# A nanobody against an Arm DNA-binding domain protein: swaps across the interface

## The target and its site

The target is an Arm DNA-binding domain-containing protein from Chitinophagaceae; the sequence used may be only one domain of it. Domains of this kind are best known from tyrosine recombinases, where they help grip DNA.

Target sequence: MCKCSKIRRDGTSLIFIQYCYTSDKRTLLNTEVAIPPAYWKRSRIAANLPEIFGDPEALNKRLKAMLRIVEDIISHAVQKKIIDLLTFVKGTFKPDVGEKML

The binder is a nanobody of 121 residues, which meets its target mainly through three loops, CDR1, CDR2 and CDR3. Numbering is sequential along each chain, not an antibody scheme.

Starting binder sequence: DVQLQESGGGSVQAGGSLTLSCTASGLTSSNYPLGWYRQAPGKERELIATIYGQGYIHYKDSVQGRFIITRDNTGDNTKSTVTLQMNRLKPEDTAVYYCNTYIFGRGTETWGQGTRVTVSS

Folding the sequences together gives this model.
């Protein structure tokens, strides 16, 4: 599940992946993808995102890939009986899937 | 494709030290764990140590305090080097040592060819 953060000075918000272990225990994973909040709809980036913010199809594909990686990290941690799942997942996730350096 | 190449195996007297190295290439990110397994003759392959991209480390109980795993994360994300410093070696540590990685997202493992370690009494 992805959520937008508060608006930054440039008019964009960071997108986070929320992992909830229980109702009380959750963590937010920074995707390092930032868009104006008006273009975040139904847990995806709208197709009419202005080009200066990136290609919405490519960005949505990156977000989906990050979600699959997070799910696999969680499954791996459960299988290995890692005690502090939230700390492990947060420390293991890196938002560099398919990233080009700017 | 990810490729793993081990080095540093050899023979040493009990009480001695060896350093194993593994170069992983073809990685697309630094998220992947790198680890060492070993297999002694007639035994199943067993996990010795794993280091994750963020520095989380797991050791098998019998080697904790004697073995040190480290990872070089500098430079290009397409290459990584993991090192296993093995101290106070015992004859029971004699095995073929394998480098391993797990690719998050794909759920696949990749193995090296192995490097032989012999510890004589």
């Amino acid at each position: 599940m992805c959520k937008c953060s508060k608006i930054r000075r440039d008019g964009t918000s960071l997108i986070f992946i929320q992992y909830c272990y229980t109702s009380d225990k959750r963590t937010l994973l920074n995707t390092e993808v930032a868009i104006p909040p008006a273009y975040w709809k139904r847990s995806r980036i709208a197709a009419n995102l202005p080009e200066i913010f990136g290609d919405p199809e490519a960005l949505n594909k990156r977000l989906k890939a990050m979600l699959r990686i997070v799910e696999d990290i969680i499954s791996h941690a459960v299988q290995k009986k890692i005690i502090d799942l939230l700390t492990f997942v947060k420390g293991t996730f890196k938002p560099d899937v398919g990233e080009k350096m700017l | 494709d990810v490729q793993l190449q081990e080095s540093g195996g050899g023979s040493v007297q009990a009480g001695g030290s060896l350093t194993l190295s593994c170069t992983a290439s073809g990685l697309t990110s630094s998220n992947y764990p790198l680890g060492w397994y070993r297999q002694a003759p007639g035994k199943e392959r067993e996990l010795i140590a794993t280091i994750y991209g963020q520095g989380y480390i797991h050791y098998k109980d019998s080697v904790q305090g004697r073995f040190i795993i480290t990872r070089d994360n500098t430079g290009d994300n397409t290459k990584s080097t993991v090192t296993l410093q093995m101290n106070r070696l015992k004859p029971e540590d004699t095995a073929v040592y394998y480098c391993n990685t797990y690719i998050f997202g794909r759920g696949t493992e990749t193995w090296g060819q192995g490097t032989r370690v012999t510890v004589s009494s």

The site combines helical residues, among them D72, I73, H76, F88, G91 and T92, with loop residues such as I82 and K94. In the starting design, binder N31 (CDR1) meets K94, Y52 and Y56 (CDR2) lie against F88, and CDR3 gathers around D72. Every structure and every outcome below is a model's computed view of the interface; nothing here is measured in a laboratory.

Each step is compared with the parent, the best design so far. The starting design is the first parent.

## CDR2 and CDR1: the I82–F88 edge and the K94 loop

With Y to R at position 56 in CDR2, the binder is expected to bind about as tightly as the parent, which stays in place. Y56 packs against target I82 and F88. R56 keeps F88, loses I82, and its side chain hydrogen-bonds to the backbone of I83. Binder R106 also gains a hydrogen bond to the backbone of M101. The new polar contacts probably offset the lost packing.

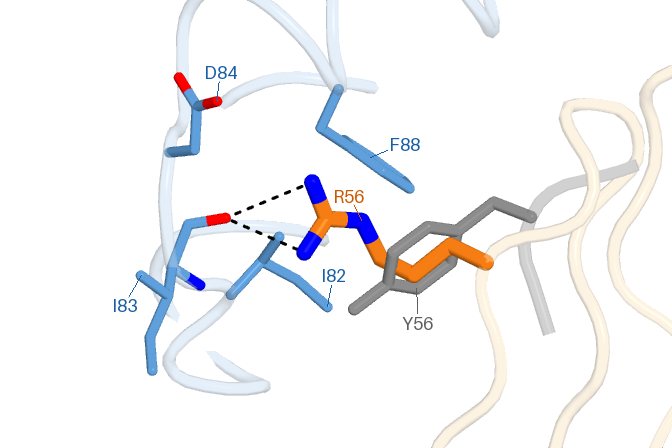
Y to R at position 56, with the old side chain in gray, the new one in orange and target residues I82, I83, D84 and F88 in blue. These views use one predicted model apiece and draw its polar contacts as dashes; the text counts only contacts that most of the models share.

With S to R at position 30 in CDR1 in place, predicted binding to the target is about the same as for the parent, which is kept. S30 only grazes target K94 and D96, and R30 finds no lasting contact at all. With so little contact to begin with, there is probably little to lose.

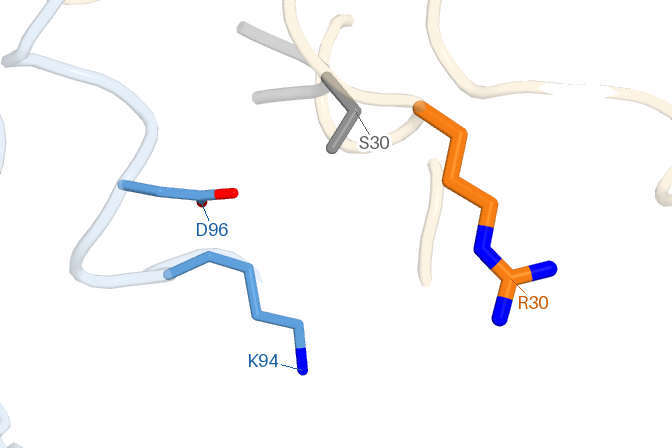
S to R at position 30, with target residues K94 and D96.

## CDR3: around D72

Carrying G to Y at position 107, the binder is predicted to attach to the target more firmly, and this design becomes the parent. G107 offers only a backbone hydrogen bond to target D72. Y107 gives that up and packs against R68 and D72 instead. Glycine has no side chain, so the likely benefit is the added surface of a large aromatic ring.

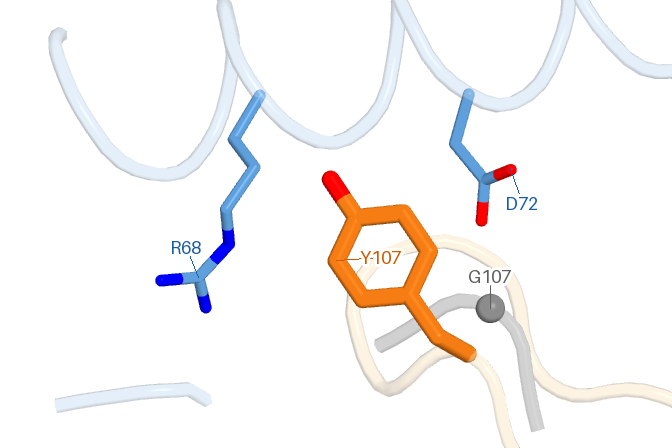
G to Y at position 107, with target residues R68 and D72.

When Y to S is applied at position 102, contact with the target should weaken greatly, by the model's estimate, and the parent stays. Y102 packs against D72 and hydrogen-bonds to it. For S102 the model settles on no reliable placement, so there are no new contacts to compare. Serine can still form hydrogen bonds but is far smaller, which suggests that a hydroxyl without the ring is not enough.

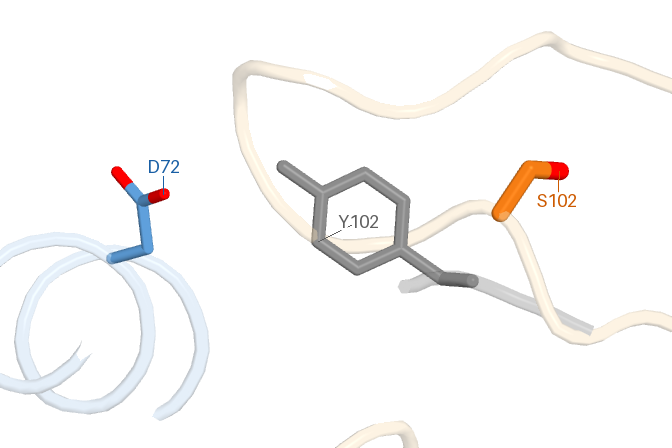
Y to S at position 102, with target residue D72.

## CDR2: the F88–T92 helix

After Q to G at position 54, the binder is predicted to show a gain in affinity over the parent, and it takes the parent's place. Q54 packs against target F88, G91 and T92 and hydrogen-bonds to T92. G54 has only a backbone-to-backbone hydrogen bond with G91. Meanwhile CDR1 gains hydrogen bonds: T28 with G98 (backbone to backbone), S29 to the backbone of D96, and S30 to D96. Perhaps the smaller residue lets the loops settle closer to the target.

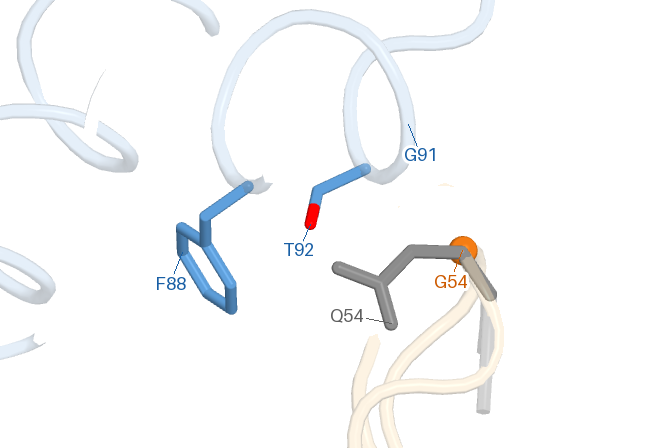
Q to G at position 54, with target residues F88, G91 and T92.

With P to G at position 33 (CDR1) and Y to R at position 56 together, the binder is expected to bind more tightly, and the pair is carried forward. Neither P33 nor G33 has a steady target contact. Y56 packs against I82 and F88, whereas R56 packs against T87, F88 and G91. Elsewhere, Y37 hydrogen-bonds to K80, L47 packs against K80, and Y52 reaches T92, while the hydrogen bonds from T28, S29 and G54 disappear. Arginine's long side chain may help by touching more of the helix. Still, the same swap at 56 merely matched the starting design, and P33G is not tested alone, so the credit cannot be divided.

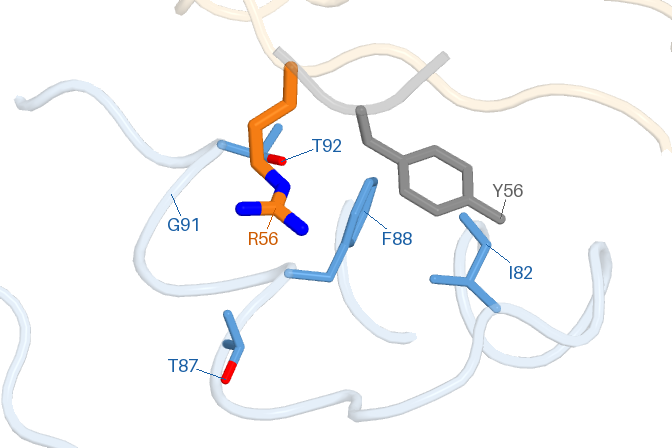
Y to R at position 56, from the step that also changes position 33, with target residues I82, T87, F88, G91 and T92.

With Y to L at position 52 in place, predicted binding to the target is far weaker than for the parent, which is kept. Y52 hydrogen-bonds to target H76 and packs against H76, F88 and T92. L52 keeps F88 and T92 but loses H76 entirely. Binder Y102 now packs against H76 and F104 against T92, while L47 loses K80 and R56 loses F88. Leucine is greasy but has neither a ring nor a polar group, so it probably cannot replace tyrosine's mixed contact with H76.

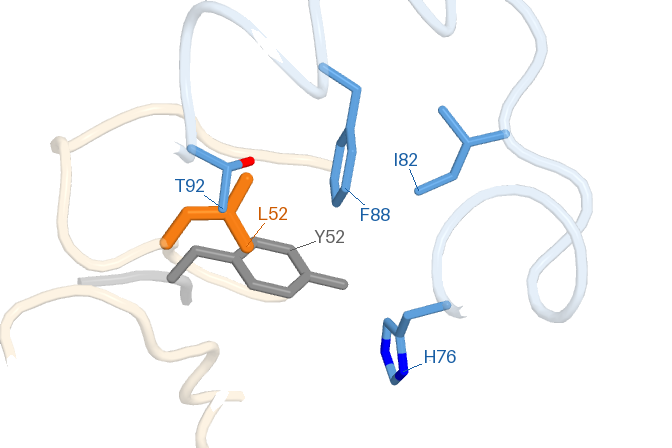
Y to L at position 52, with target residues H76, I82, F88 and T92.

Carrying R to K at position 56, the binder is predicted to attach to the target with equal firmness, and the parent is unchanged. R56 packs against T87, F88 and G91; K56 keeps T87 and G91. Both side chains are long and positively charged, which likely explains the small effect.

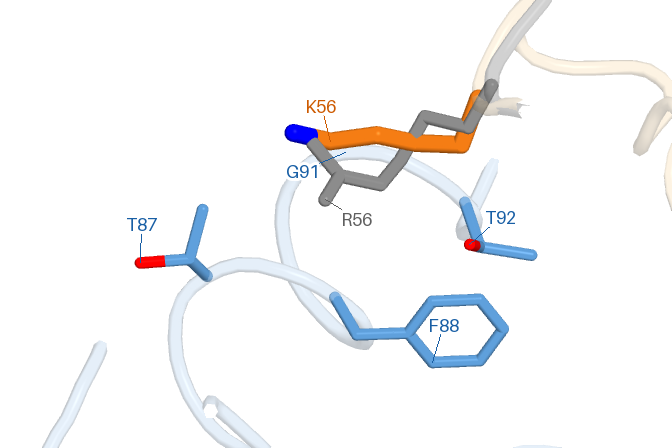
R to K at position 56, with target residues T87, F88, G91 and T92.

## CDR3: position 105 and its neighbors

When Y to F at position 102 and G to D at position 105 are applied together, contact with the target should weaken greatly, on the model's prediction, so the parent stays. F102 loses both contacts with D72 and packs against H76. D105 keeps G105's backbone hydrogen bond to D72, adds a salt bridge with R68 and packs against I69. S29 and F104 gain packing on D96 and T92, N31 bonds to D96 itself rather than to its backbone, and H58 loses I82. Losing the tyrosine hydroxyl beside D72 is a plausible part of the cost, but the pair does not show each swap's share.

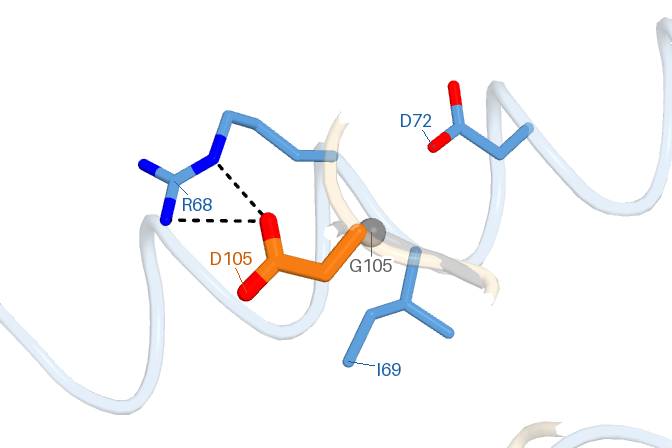
G to D at position 105, from the step that also changes position 102, with target residues R68, I69 and D72.

After G to R at position 105, the binder is predicted to show a large loss in affinity relative to the parent, which remains. R105 keeps the backbone hydrogen bond to D72 and adds packing on I69 and M101. S29 gains D96 and Y102 gains H76, while R56 loses G91. The contact list does not account for so large a drop; one possibility is that the site has little room for a bulky side chain here.

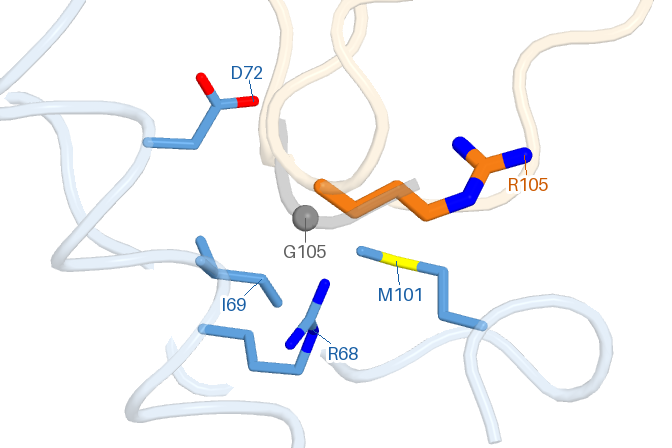
G to R at position 105, with target residues R68, I69, D72 and M101.

With I to H at position 103 and G to D at position 105, the binder is expected to bind far less tightly, and the parent is kept. I103 only brushes D72, and H103 has no steady contact. D105 loses the backbone hydrogen bond to D72 and packs against I69 and V97. S29 gains packing on D96, while N31 loses its bond to that residue's backbone. A charged acid against two greasy residues is probably a poor match, though the two swaps are not separated.

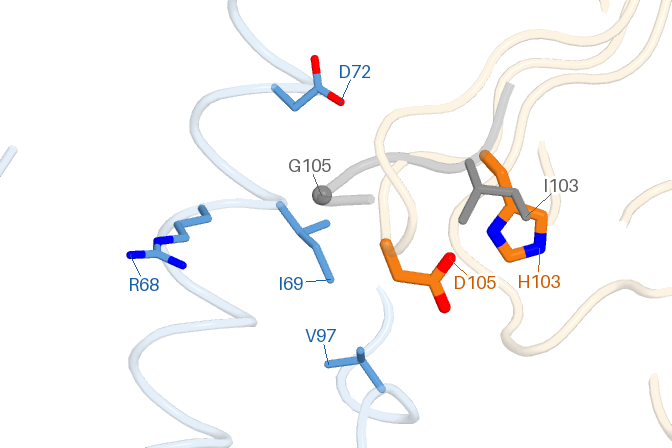
I to H at position 103 and G to D at position 105, with target residues R68, I69, D72 and V97.

## CDR2 and CDR3: H76, D72 and I73

With Y to S at position 52 and Y to T at position 107 in place, predicted binding to the target is far weaker than for the parent, which stays. The parent's Y52 holds H76, F88 and T92, and its Y107 packs against D72. The model finds no dependable placement for the variant. Both swaps replace a large ring with a small side chain. Position 52 is already sensitive to leucine, so the share due to 107 remains unknown.

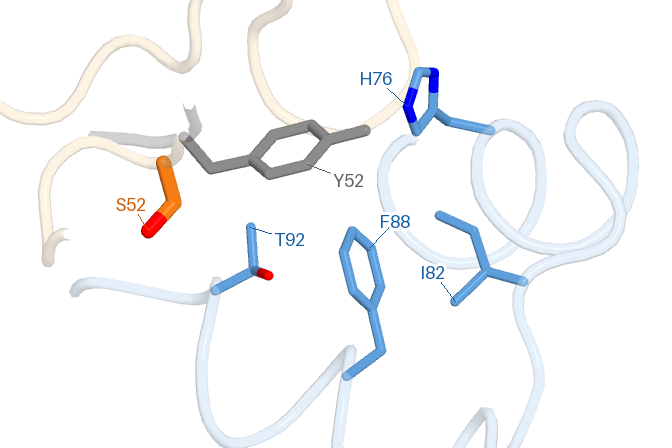
Y to S at position 52, with the variant laid onto the earlier design's pose and target residues H76, I82, F88 and T92.

Carrying F to N at position 104, the binder is predicted to attach to the target far less firmly, and the parent is unchanged. F104 packs against D72, I73 and H76. N104 is again left without a trustworthy placement. Asparagine is smaller and polar, so it probably cannot supply the same packing.

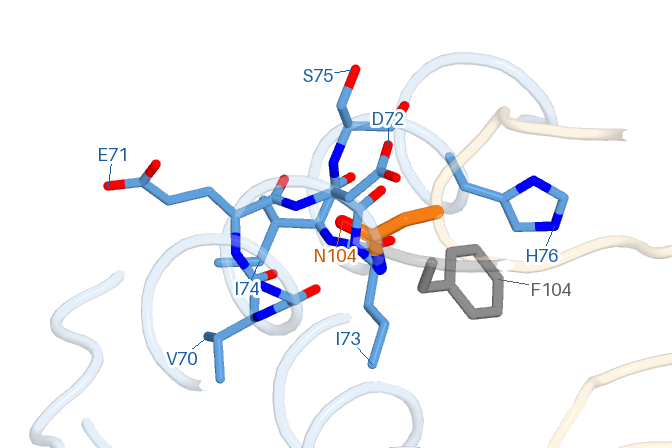
F to N at position 104, with the variant laid onto the earlier design's pose and target residues from I69 to H76.

## CDR1: the G98 end

When T to I is applied at position 28, contact with the target should persist essentially unchanged, the model predicts, and the parent is kept. T28 skims G98 and E99; I28 skims G98 and K100. So light a touch probably leaves the choice of side chain little influence.

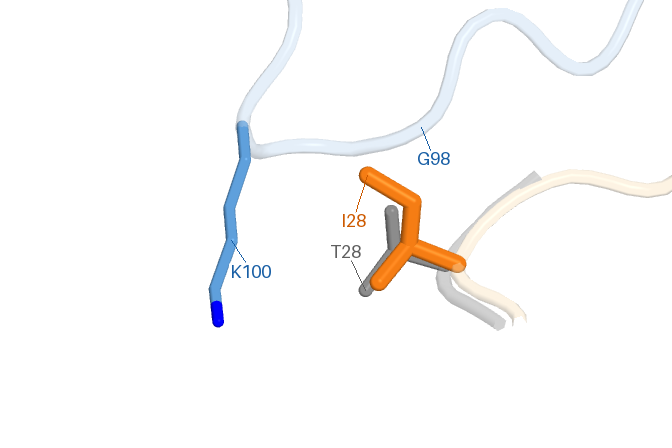
T to I at position 28, with target residues G98 and K100.

## CDR2 and CDR3: H76 and D72 revisited

After Y to G at position 52 and G to L at position 105, the binder is predicted to show a large loss in affinity relative to the parent, which remains. The whole binder sits differently: G52 merely grazes E71, and L105 packs against I15, I17, W40 and L63. Greasy leucine has probably found a greasy patch away from the original site, but the pair does not reveal which swap causes the move.

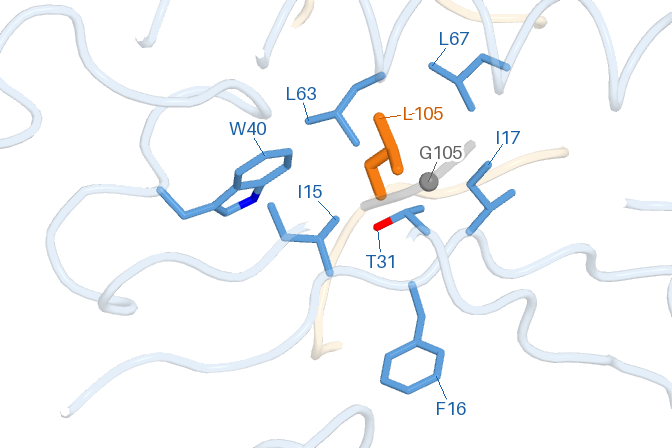
G to L at position 105, with the old binder laid onto the new pose and target residues I15, F16, I17, T31, W40, L63 and L67.

With Y to F at position 102 alone, the binder is expected to bind less tightly, and the parent stays. Y102 packs against D72 and hydrogen-bonds to it, whereas F102 has no steady contact. F104 gains T92, but R106 comes near the like-charged K100. Phenylalanine keeps the ring without the hydroxyl, so the lost hydrogen bond to D72 is the likely reason.

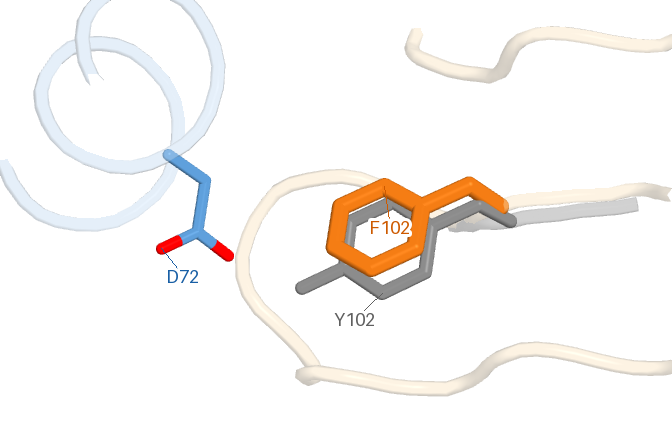
Y to F at position 102, with target residue D72.

## The final design

The best design carries P33G, Q54G, Y56R and G107Y, and is predicted to bind far more strongly than the starting design.

Final binder sequence: DVQLQESGGGSVQAGGSLTLSCTASGLTSSNYGLGWYRQAPGKERELIATIYGGGRIHYKDSVQGRFIITRDNTGDNTKSTVTLQMNRLKPEDTAVYYCNTYIFGRYTETWGQGTRVTVSS

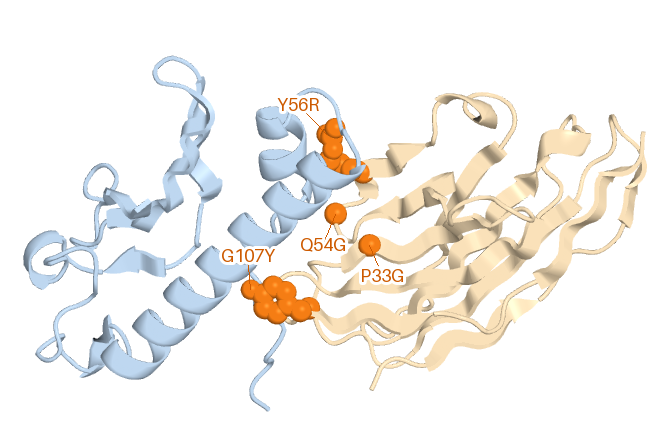
The whole final complex, with the target in pale blue, the binder in pale orange and the side chains that differ from the start as orange spheres.

## What this target wants from a binder

The predictions favor aromatic anchors around D72 and H76. Position 102 wants tyrosine, ring and hydroxyl together: phenylalanine costs affinity and serine costs more. Position 52 also favors tyrosine, which both packs and hydrogen-bonds at H76. Leucine alone is much worse there, and serine and glycine fail in pairs. Position 104 favors phenylalanine over asparagine, the only alternative tried.

Position 105 is best left as glycine. Arginine alone is costly, while aspartate and leucine appear only in losing pairs, so their own effects are less certain. At 107, tyrosine improves on glycine; threonine is not tested alone.

Along the F88–T92 helix, glycine is favored over glutamine at 54. A long, positive side chain suits 56, where arginine and lysine are predicted equal, although arginine's gain over tyrosine appears only alongside P33G. Positions 28 and 30 tolerate the single swap tried at each, but S30 was tested before it gained its contacts with K94 and D96, so it may matter more now.

The main things to avoid are shrinking the aromatic anchors, removing the polar partner of D72, and adding a side chain at 105. New contacts alone are a poor guide: several swaps gain them and are still predicted to bind far less well.